# Mutating an antibody Fv against a polyketide cyclase/dehydrase/lipid transport protein

The target is a polyketide cyclase/dehydrase/lipid transport protein from Intrasporangiaceae.

Target sequence: MVTEPPSADDTTVPLPDIASALNRLLTTVKWLDEDGVLRDLDNNVHLARAVSALRGPTPHVQIQRIRQGTQPDPRTSVLWAVIQVVNEHSPVEVTMDYFFVPATRARVQRELDLALERLTMQARGQRG

Starting Fv, with heavy (HC) and light (LC) chains each numbered sequentially: VH: EVTLKESGPALVKPTQTLTLTCTFSGFSSSTNVPSIGWIRQPPGKALEWLANIKLNNKKDYNPSLKNRLTISKDTSKNQVVLTMTNMDPVDTATYYCARVKSVFIAVWGQGTMVTVSS VL: DIQMTQSPSSLSASVGDRVTITCLASEDISKYLAWYQQKPGKAPKLLIYAALILQSGVPSRFSGSGSGTDYTLTISSLQPEDFATYYCQQDYDDPITFGGGTKVEIK

Backbone model:
């Protein structure tokens, strides 16, 4: 019987949901491109191209399976390469602990969410 | 926390080649380096960008210094190396390595002062 | 190359003053502008990126504004730790270029 994971304050740390963490990361790290357009990493083909430049050929379907939760054992080299691509744009340094350490993920995600809120306000032209 | 430390000679004679090494830590990778740049600052003067090496090995150089600069990385040592040929007293400056990102320089090393004199 | 012209080159101010520093780019840089603080003998520290976005850990008295070619850094209430030299930097096009700096001195 599948149930919700135990709370974060008991003696067991929940196993990471890598798919959820990866999807959250790829949609919350954003930047303005040369044309002032808000970009992110939520494109498996573009992300796979950047990842391939770091580790060798990585088809986009490999990233797709991880993001869909249908790859039960994602390769560490793929996750690492994604993190490096993220860090080229992220105002907060992200490490592999984002995927495996709940306290680190929560702290990093709070900082990323704040940065995104500020960036979104800038793109709307509401603050100065 | 990502940190960077420059190392190299404090004194270089005119015409010699300067070699500077940037050693980084707090970046958990044995297979690649983050994008790293070099910037210098003559005493009491403004910052001048020198070179970047990007995650995908793309290298960019300040055009006014391009023929004197070479940037490279050694992933096994967590190092990025800058060489600058034909040093002149006008090249006296503090040299910084830095973690560069798409639109800003995120982390700077402490800098190393290089004096070029006879 | 894109030239970045900062003004003023220096200013004197008292604790509590509002300080405004300007940076003029020689062409439209589309908010690809960062502001750095540098204290004597220390490396620069990022304050603001993308013209407007405050870096994590930077006090809210710092703000950035502007678009196109004209950009401004404002310190709403100057504190003793804010006496430093400030640099703008564009990363719209290579080469990366910096403004000449603005030295903020205590009166």
């Amino acid at each position: 019987m599948v149930t919700e994971p135990p709370s974060a304050d008991d003696t067991t740390v929940p196993l990471p949901d890598i798919a959820s963490a990866l999807n959250r990361l790829l949609t919350t790290v954003k930047w303005l491109d040369e044309d002032g357009v808000l970009r992110d990493l939520d494109n498996n083909v573009h992300l796979a191209r950047a990842v391939s430049a770091l580790r060798g050929p990585t088809p986009h379907v490999q990233i797709q399976r991880i993001r869909q939760g249908t790859q039960p054992d994602p390769r560490t080299s793929v996750l690492w390469a994604v993190i490096q691509v993220v860090n080229e744009h992220s105002p907060v340094e992200v490490t592999m602990d984002y995927f495996f350490v709940p306290a680190t993920r929560a702290r990093v995600q709070r900082e990323l969410d704040l940065a995104l809120e500020r960036l979104t306000m800038q793109a709307r032209g509401q603050r100065g | 926390e990502v940190t960077l430390k420059e190392s190299g000679p404090a004194l270089v004679k005119p015409t010699q080649t300067l070699t500077l090494t940037c050693t980084f830590s707090g970046f958990s990778s044995s297979t690649n380096v983050p994008s790293i740049g070099w910037i210098r600052q003559p005493p009491g003067k403004a910052l001048e960008w020198l070179a970047n090496i990007k995650l995908n090995n793309k290298k960019d150089y300040n055009p006014s210094l391009k023929n004197r600069l070479t940037i490279s990385k050694d992933t096994s040592k967590n190092q990025v190396v800058l060489t600058m040929t034909n040093m002149d007293p006008v090249d006296t400056a503090t040299y910084y390595c830095a973690r560069v990102k798409s639109v800003f320089i995120a982390v700077w090393g402490q800098g190393t002062m290089v004096t070029v004199s006879s | 190359d894109i030239q970045m012209t900062q003004s003023p080159s220096s200013l004197s101010a008292s604790v509590g003053d509002r300080v405004t520093i300007t940076c003029l780019a020689s062409e439209d840089i589309s908010k690809y502008l960062a502001w750095y603080q540098q204290k004597p003998g220390k490396a620069p520290k990022l304050l603001i990126y993308a013209a407007l976005i405050l870096q994590s850990g930077v006090p809210s008295r710092f703000s950035g504004s502007g678009s196109g070619t004209d950009y401004t850094l404002t310190i709403s209430s100057l504190q003793p730790e804010d006496f430093a030299t400030y640099y703008c930097q564009q990363d719209y096009d290579d080469p990366i270029t910096f403004g000449g700096g603005t030295k903020v001195e205590i009166k």

All structures here are predictions, and every binding outcome is computed from them rather than measured.

## CDR-H1 and CDR-L2

Round 1 tests HC S29L/N32F in CDR-H1, where S29 rests against target W80 and N32 against target L54. The pair is predicted to be harmless but no help, so the starting design remains the current lead. HC F32 lies against target W80 and Q84, while HC L29 has no lasting contact. Elsewhere, HC R99 gains a salt bridge to target E93, and LC L54 loses its backbone hydrogen bond to target R118. These gains and losses may cancel.

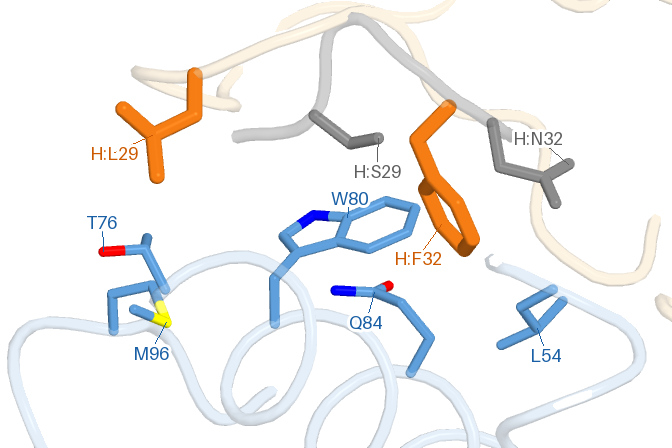
HC S29L/N32F near target L54, T76, W80, Q84 and M96, with old side chains in gray, new ones in orange and target residues in blue. Here and below, any dashes link polar atoms that lie close in one sampled model; the description keeps to bonds found in a majority of the models.

Round 2 combines HC S35N with LC Q55V. The serine hydrogen-bonds to target E88, and the glutamine only grazes target P91. Together the mutations are predicted to destabilize the complex, and both are dropped. The variant has no reliably modelled binding mode. Disturbed hydrogen bonding at target E88 is one possible cause, but either mutation could be responsible.

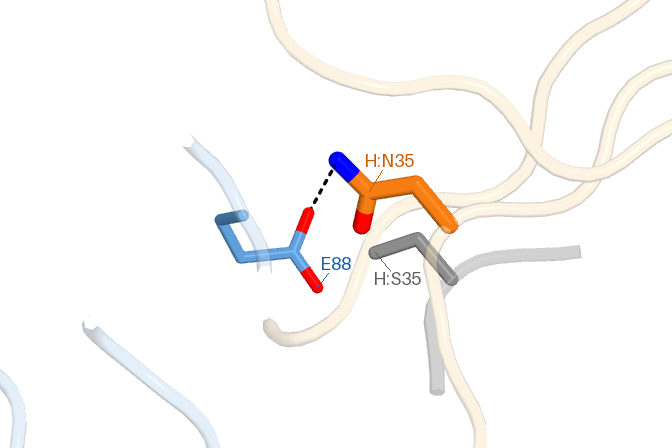
HC S35N beside target E88.

Round 3 makes LC I53L in CDR-L2, where the isoleucine meets R118, L119 and Q122 on a target helix. Affinity is expected to stay about the same, and the mutation is not kept. The leucine touches target R118 and L119 but not Q122, and HC R99 again gains the salt bridge to target E93. In this background, the two equally sized hydrophobic side chains seem to serve similarly.

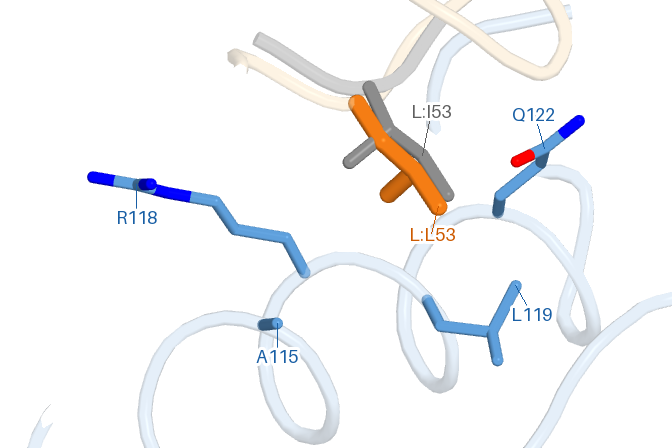
LC I53L with target A115, R118, L119 and Q122.

## CDR-L3 and the HC loops

Round 4 introduces LC D93G in CDR-L3, replacing an aspartate that has no persistent target contact. The mutation is predicted to stabilize the complex, and the variant becomes the current lead. The glycine makes no steady contact either, so direct interactions do not explain the gain. Since neighboring LC Y92 sits against target E34, removing a negative charge may ease repulsion from the acidic target stretch D33, E34 and D35. Glycine could also let the loop relax.

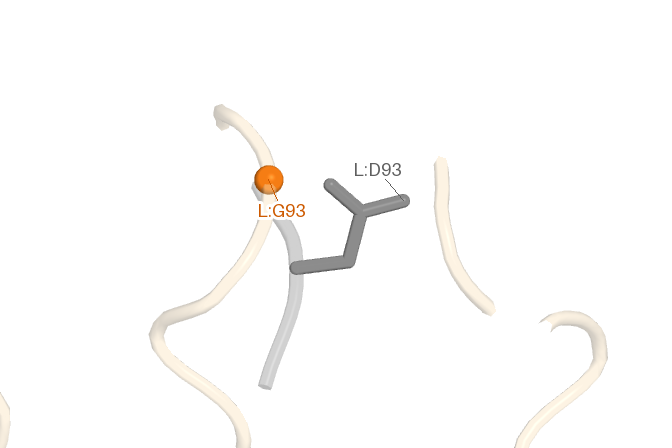
LC D93G, with no target residue close enough to be drawn.

In round 5, HC T31M replaces a CDR-H1 threonine that does not consistently reach the target. Predicted stability is essentially unchanged, and the current lead stands. The longer methionine also finds no regular partner, which suggests that this position contributes little to the interface.

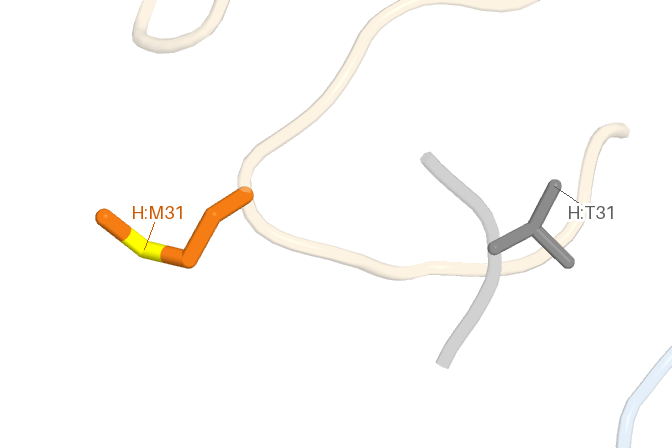
HC T31M, with the old binder laid onto the new pose and no target residue near enough to draw.

Round 6 pairs HC L55S with LC K31Y. In the current lead, the CDR-H2 leucine lies against target L54 and E88, while the CDR-L1 lysine brushes target L32 and G36. The pair is expected to reduce affinity sharply and is discarded. No dependable pose emerges from which to read contacts. Serine would remove much of the nonpolar surface facing target L54, but the bulky tyrosine may also interfere.

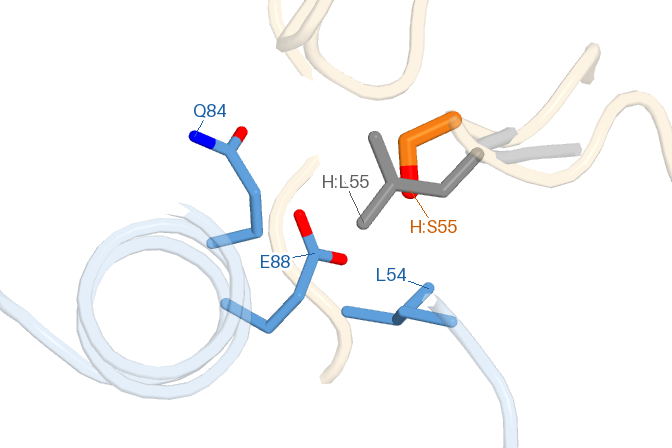
HC L55S laid onto the earlier design's pose, with target L54, Q84 and E88.

## The LC loops and CDR-H3

Round 7 tests LC I53L/D91K. At this stage LC I53 touches target L38 and L119, and LC D91 has no steady partner on the target. The combination is predicted to be helpful, and both mutations join LC D93G in the current lead. The leucine keeps the same partners, and the lysine makes no lasting contact. LC Q55 now settles against target P91 and HC S102 gains a hydrogen bond to the target E88 backbone, while HC L55 loses contact with that glutamate. Leucine may seat CDR-L2 better, and the charge reversal may suit the acidic target surface, but this round cannot separate the two.

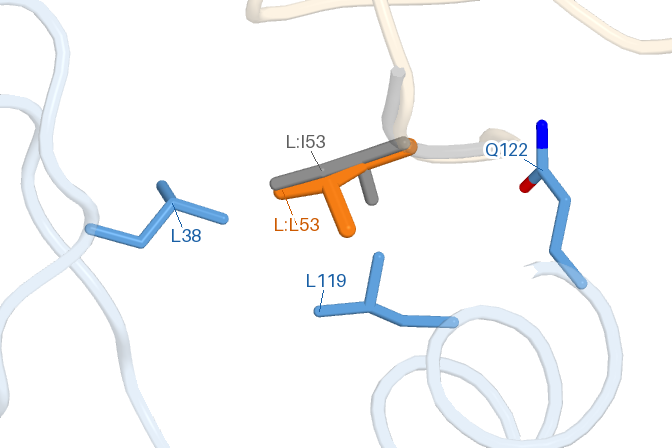
LC I53L with target L38, L119 and Q122.

Round 8 combines HC K101Q with LC Y32W. The CDR-H3 lysine forms a salt bridge with target E93, hydrogen-bonds to the backbone of target N87 and S90, and lies along N87 and E88. The CDR-L1 tyrosine rests on target L32 and hydrogen-bonds to the backbone of target L32 and D33. The mutations are predicted to destabilize the complex greatly, and neither is retained. The variant cannot be placed on the target with confidence. Neutral glutamine cannot form the salt bridge, which is a plausible cause, although crowding by tryptophan may contribute.

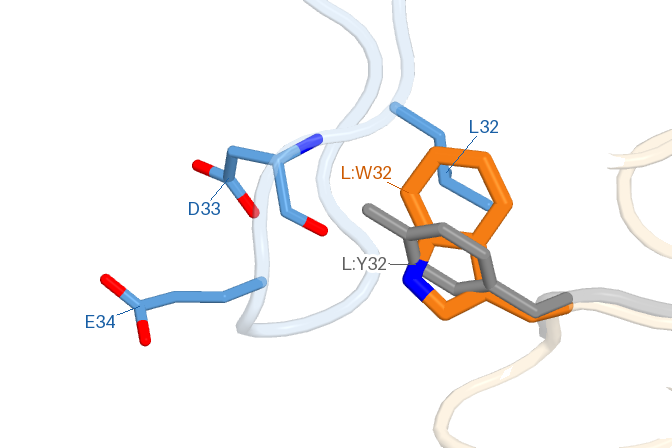
LC Y32W laid onto the earlier design's pose, with target L32, D33 and E34.

Round 9 makes LC L53I, reverting the leucine that touches target L38 and L119 while keeping LC K91. This is predicted to be harmful, so leucine stays. Isoleucine reaches the same residues, but LC Q55 loses its contact with target P91. Branching close to the backbone may shift the loop. Leucine therefore matters in this background, though the neutral result of round 3 suggests that the preference depends on the surrounding sequence.

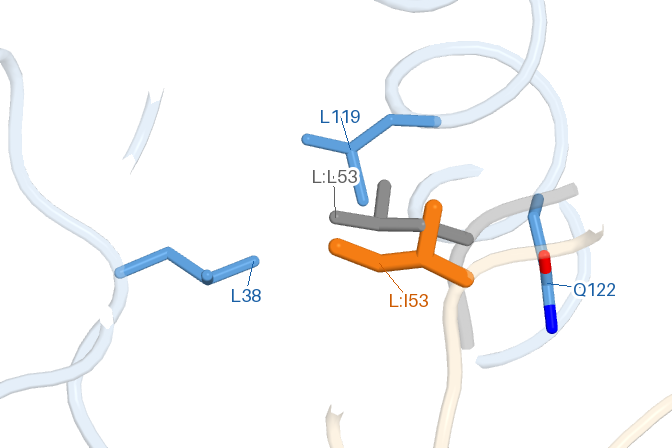
LC L53I with target L38, L119 and Q122.

In round 10, LC Y32H replaces the tyrosine that contacts target L32 and bonds to the backbone of target L32 and D33. The mutation is expected to enhance affinity and enters the current lead. Histidine sits against target L32 and E34 without those hydrogen bonds. LC S30 gains contact with target D35, and LC Y92 gains a hydrogen bond to the target E34 backbone, while HC S102 loses side-chain bonds to target H89 and the E88 backbone. The smaller ring may let neighboring residues approach the acidic loop more closely.

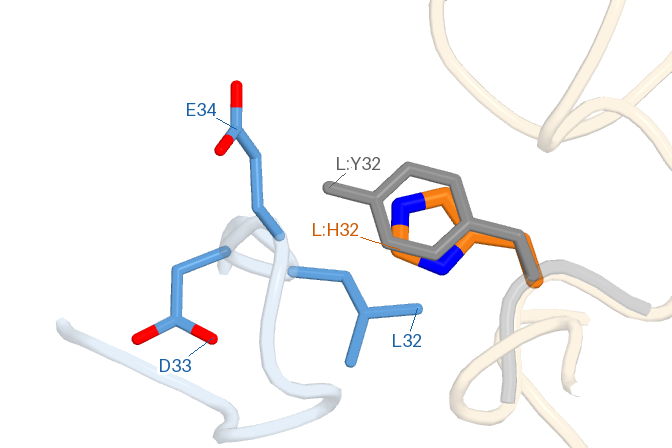
LC Y32H with target L32, D33 and E34.

Round 11 tests LC S30I, at a serine that hydrogen-bonds to the target E34 backbone and touches target D35. Affinity is expected to fall, and the serine is kept. Isoleucine still meets target D35, but the hydrogen bonds to target E34 from both this position and LC Y92 disappear. A branched, nonpolar side chain probably fits poorly against this charged loop.

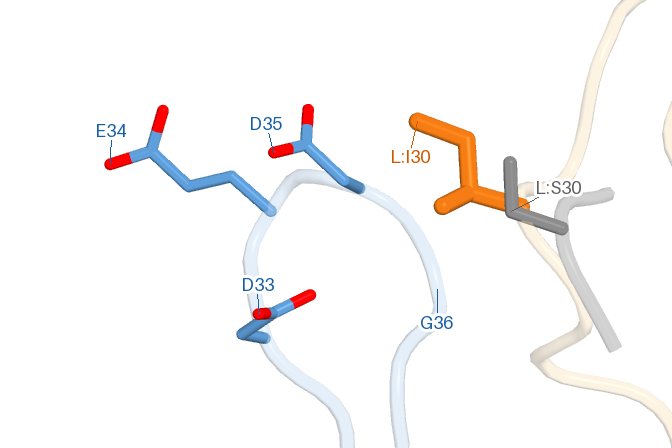
LC S30I with target D33, E34, D35 and G36.

Round 12 introduces LC L53Q where leucine contacts target L38 and L119. The exchange is predicted to be harmless, without enough benefit to change the current lead. Glutamine keeps target L119 but loses L38, while HC S102 regains its bonds to target H89 and the E88 backbone. Those bonds may offset the lost nonpolar contact, and glutamine, like leucine, has no branch next to the backbone.

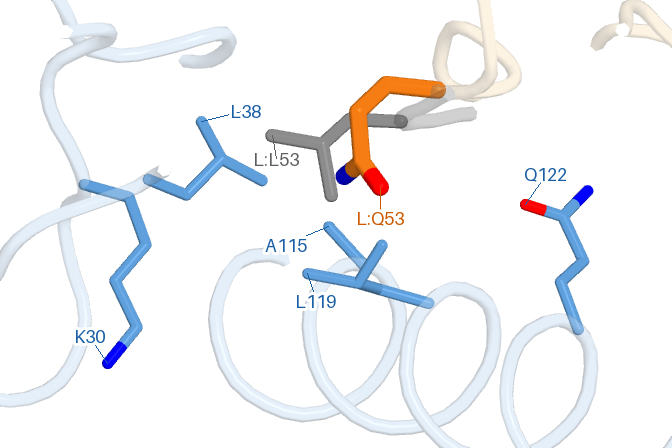
LC L53Q with target K30, L38, A115, L119 and Q122.

Round 13 makes LC S30H, again replacing the serine that bonds to target E34 and touches D35. The complex is predicted to be about as stable as before, so the mutation is not adopted. Histidine gives up the hydrogen bond but lies against both residues, and the LC Y92 bond survives. That may explain why it is tolerated where isoleucine is not.

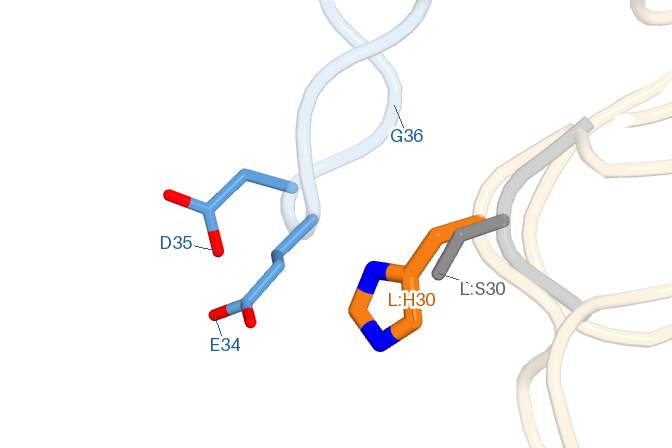
LC S30H with target E34, D35 and G36.

## CDR-H1 and the facing helix

In round 14, HC N32M replaces an asparagine that now only skims target W80. Little change in affinity is expected, and the current lead is retained. Methionine makes fuller contact with the tryptophan, but added nonpolar contact here appears to bring little, in line with the phenylalanine of round 1.

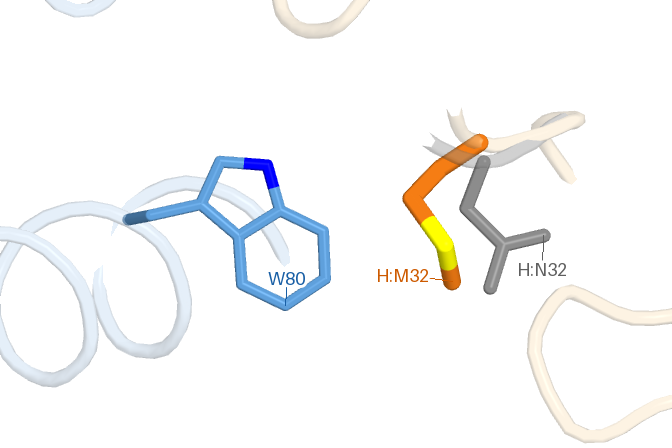
HC N32M beside target W80.

Round 15 applies HC S35H to the serine that hydrogen-bonds to target E88. The predicted effect is neutral, and serine remains. Histidine also bonds to target E88, suggesting that this interaction matters more than side-chain size. Extra bulk at this position alone is thus unlikely to explain round 2.

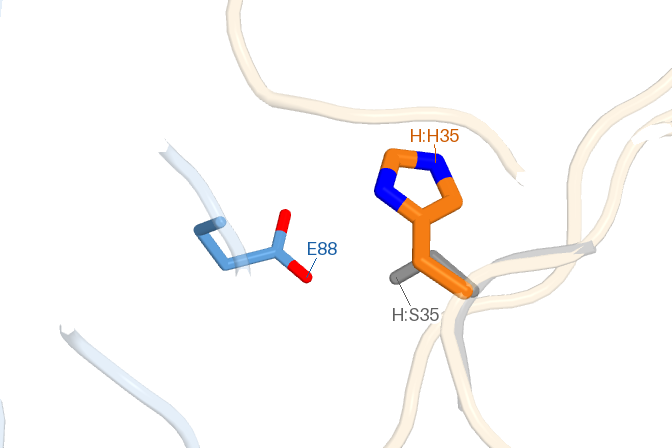
HC S35H beside target E88.

## The whole interface

The best design is the lead from round 10, which carries LC Y32H/I53L/D91K/D93G and an unchanged HC. Its interface is modelled with confidence, and its complex is predicted to be far more stable than the starting one.

Final sequence: VH: EVTLKESGPALVKPTQTLTLTCTFSGFSSSTNVPSIGWIRQPPGKALEWLANIKLNNKKDYNPSLKNRLTISKDTSKNQVVLTMTNMDPVDTATYYCARVKSVFIAVWGQGTMVTVSS VL: DIQMTQSPSSLSASVGDRVTITCLASEDISKHLAWYQQKPGKAPKLLIYAALLLQSGVPSRFSGSGSGTDYTLTISSLQPEDFATYYCQQKYGDPITFGGGTKVEIK

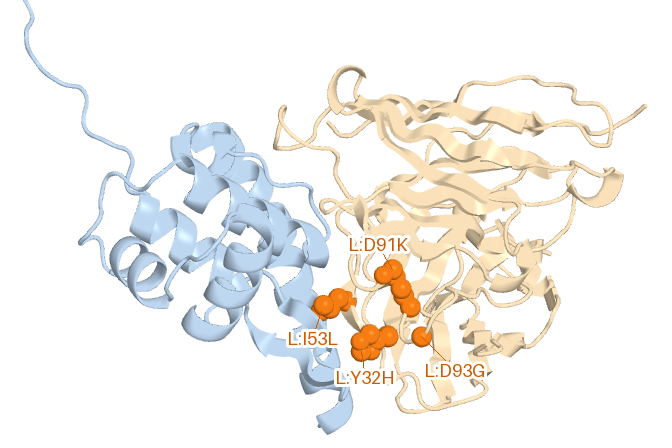
The whole final complex, with the target in pale blue, the binder in pale orange and side chains that differ from the start as orange spheres.

The predictions favor positive side chains at HC R99 and K101, which between them pair with target E88 and E93 and bond to the nearby backbone. A hydrogen-bond donor at HC 35, serine or histidine, also engages target E88. Nonpolar contact comes from HC L55 at target L54, and from HC F104 and LC Y49 at target P91.

Toward the acidic target stretch from D33 to D35, the predictions favor histidine over tyrosine at LC 32, a polar residue at LC 30, and glycine over aspartate at LC 93. LC K91 fits the same charge pattern, although it is never tested alone against a lead. Facing target L38 and L119, LC 53 suits leucine and tolerates glutamine.

The predictions argue against isoleucine at LC 30 and, in the improved background, at LC 53. They also disfavor HC S35N with LC Q55V and, more strongly, HC L55S with LC K31Y and HC K101Q with LC Y32W, without showing which member of each pair is responsible. Larger hydrophobic residues at HC 29, 31 and 32 bring no predicted gain.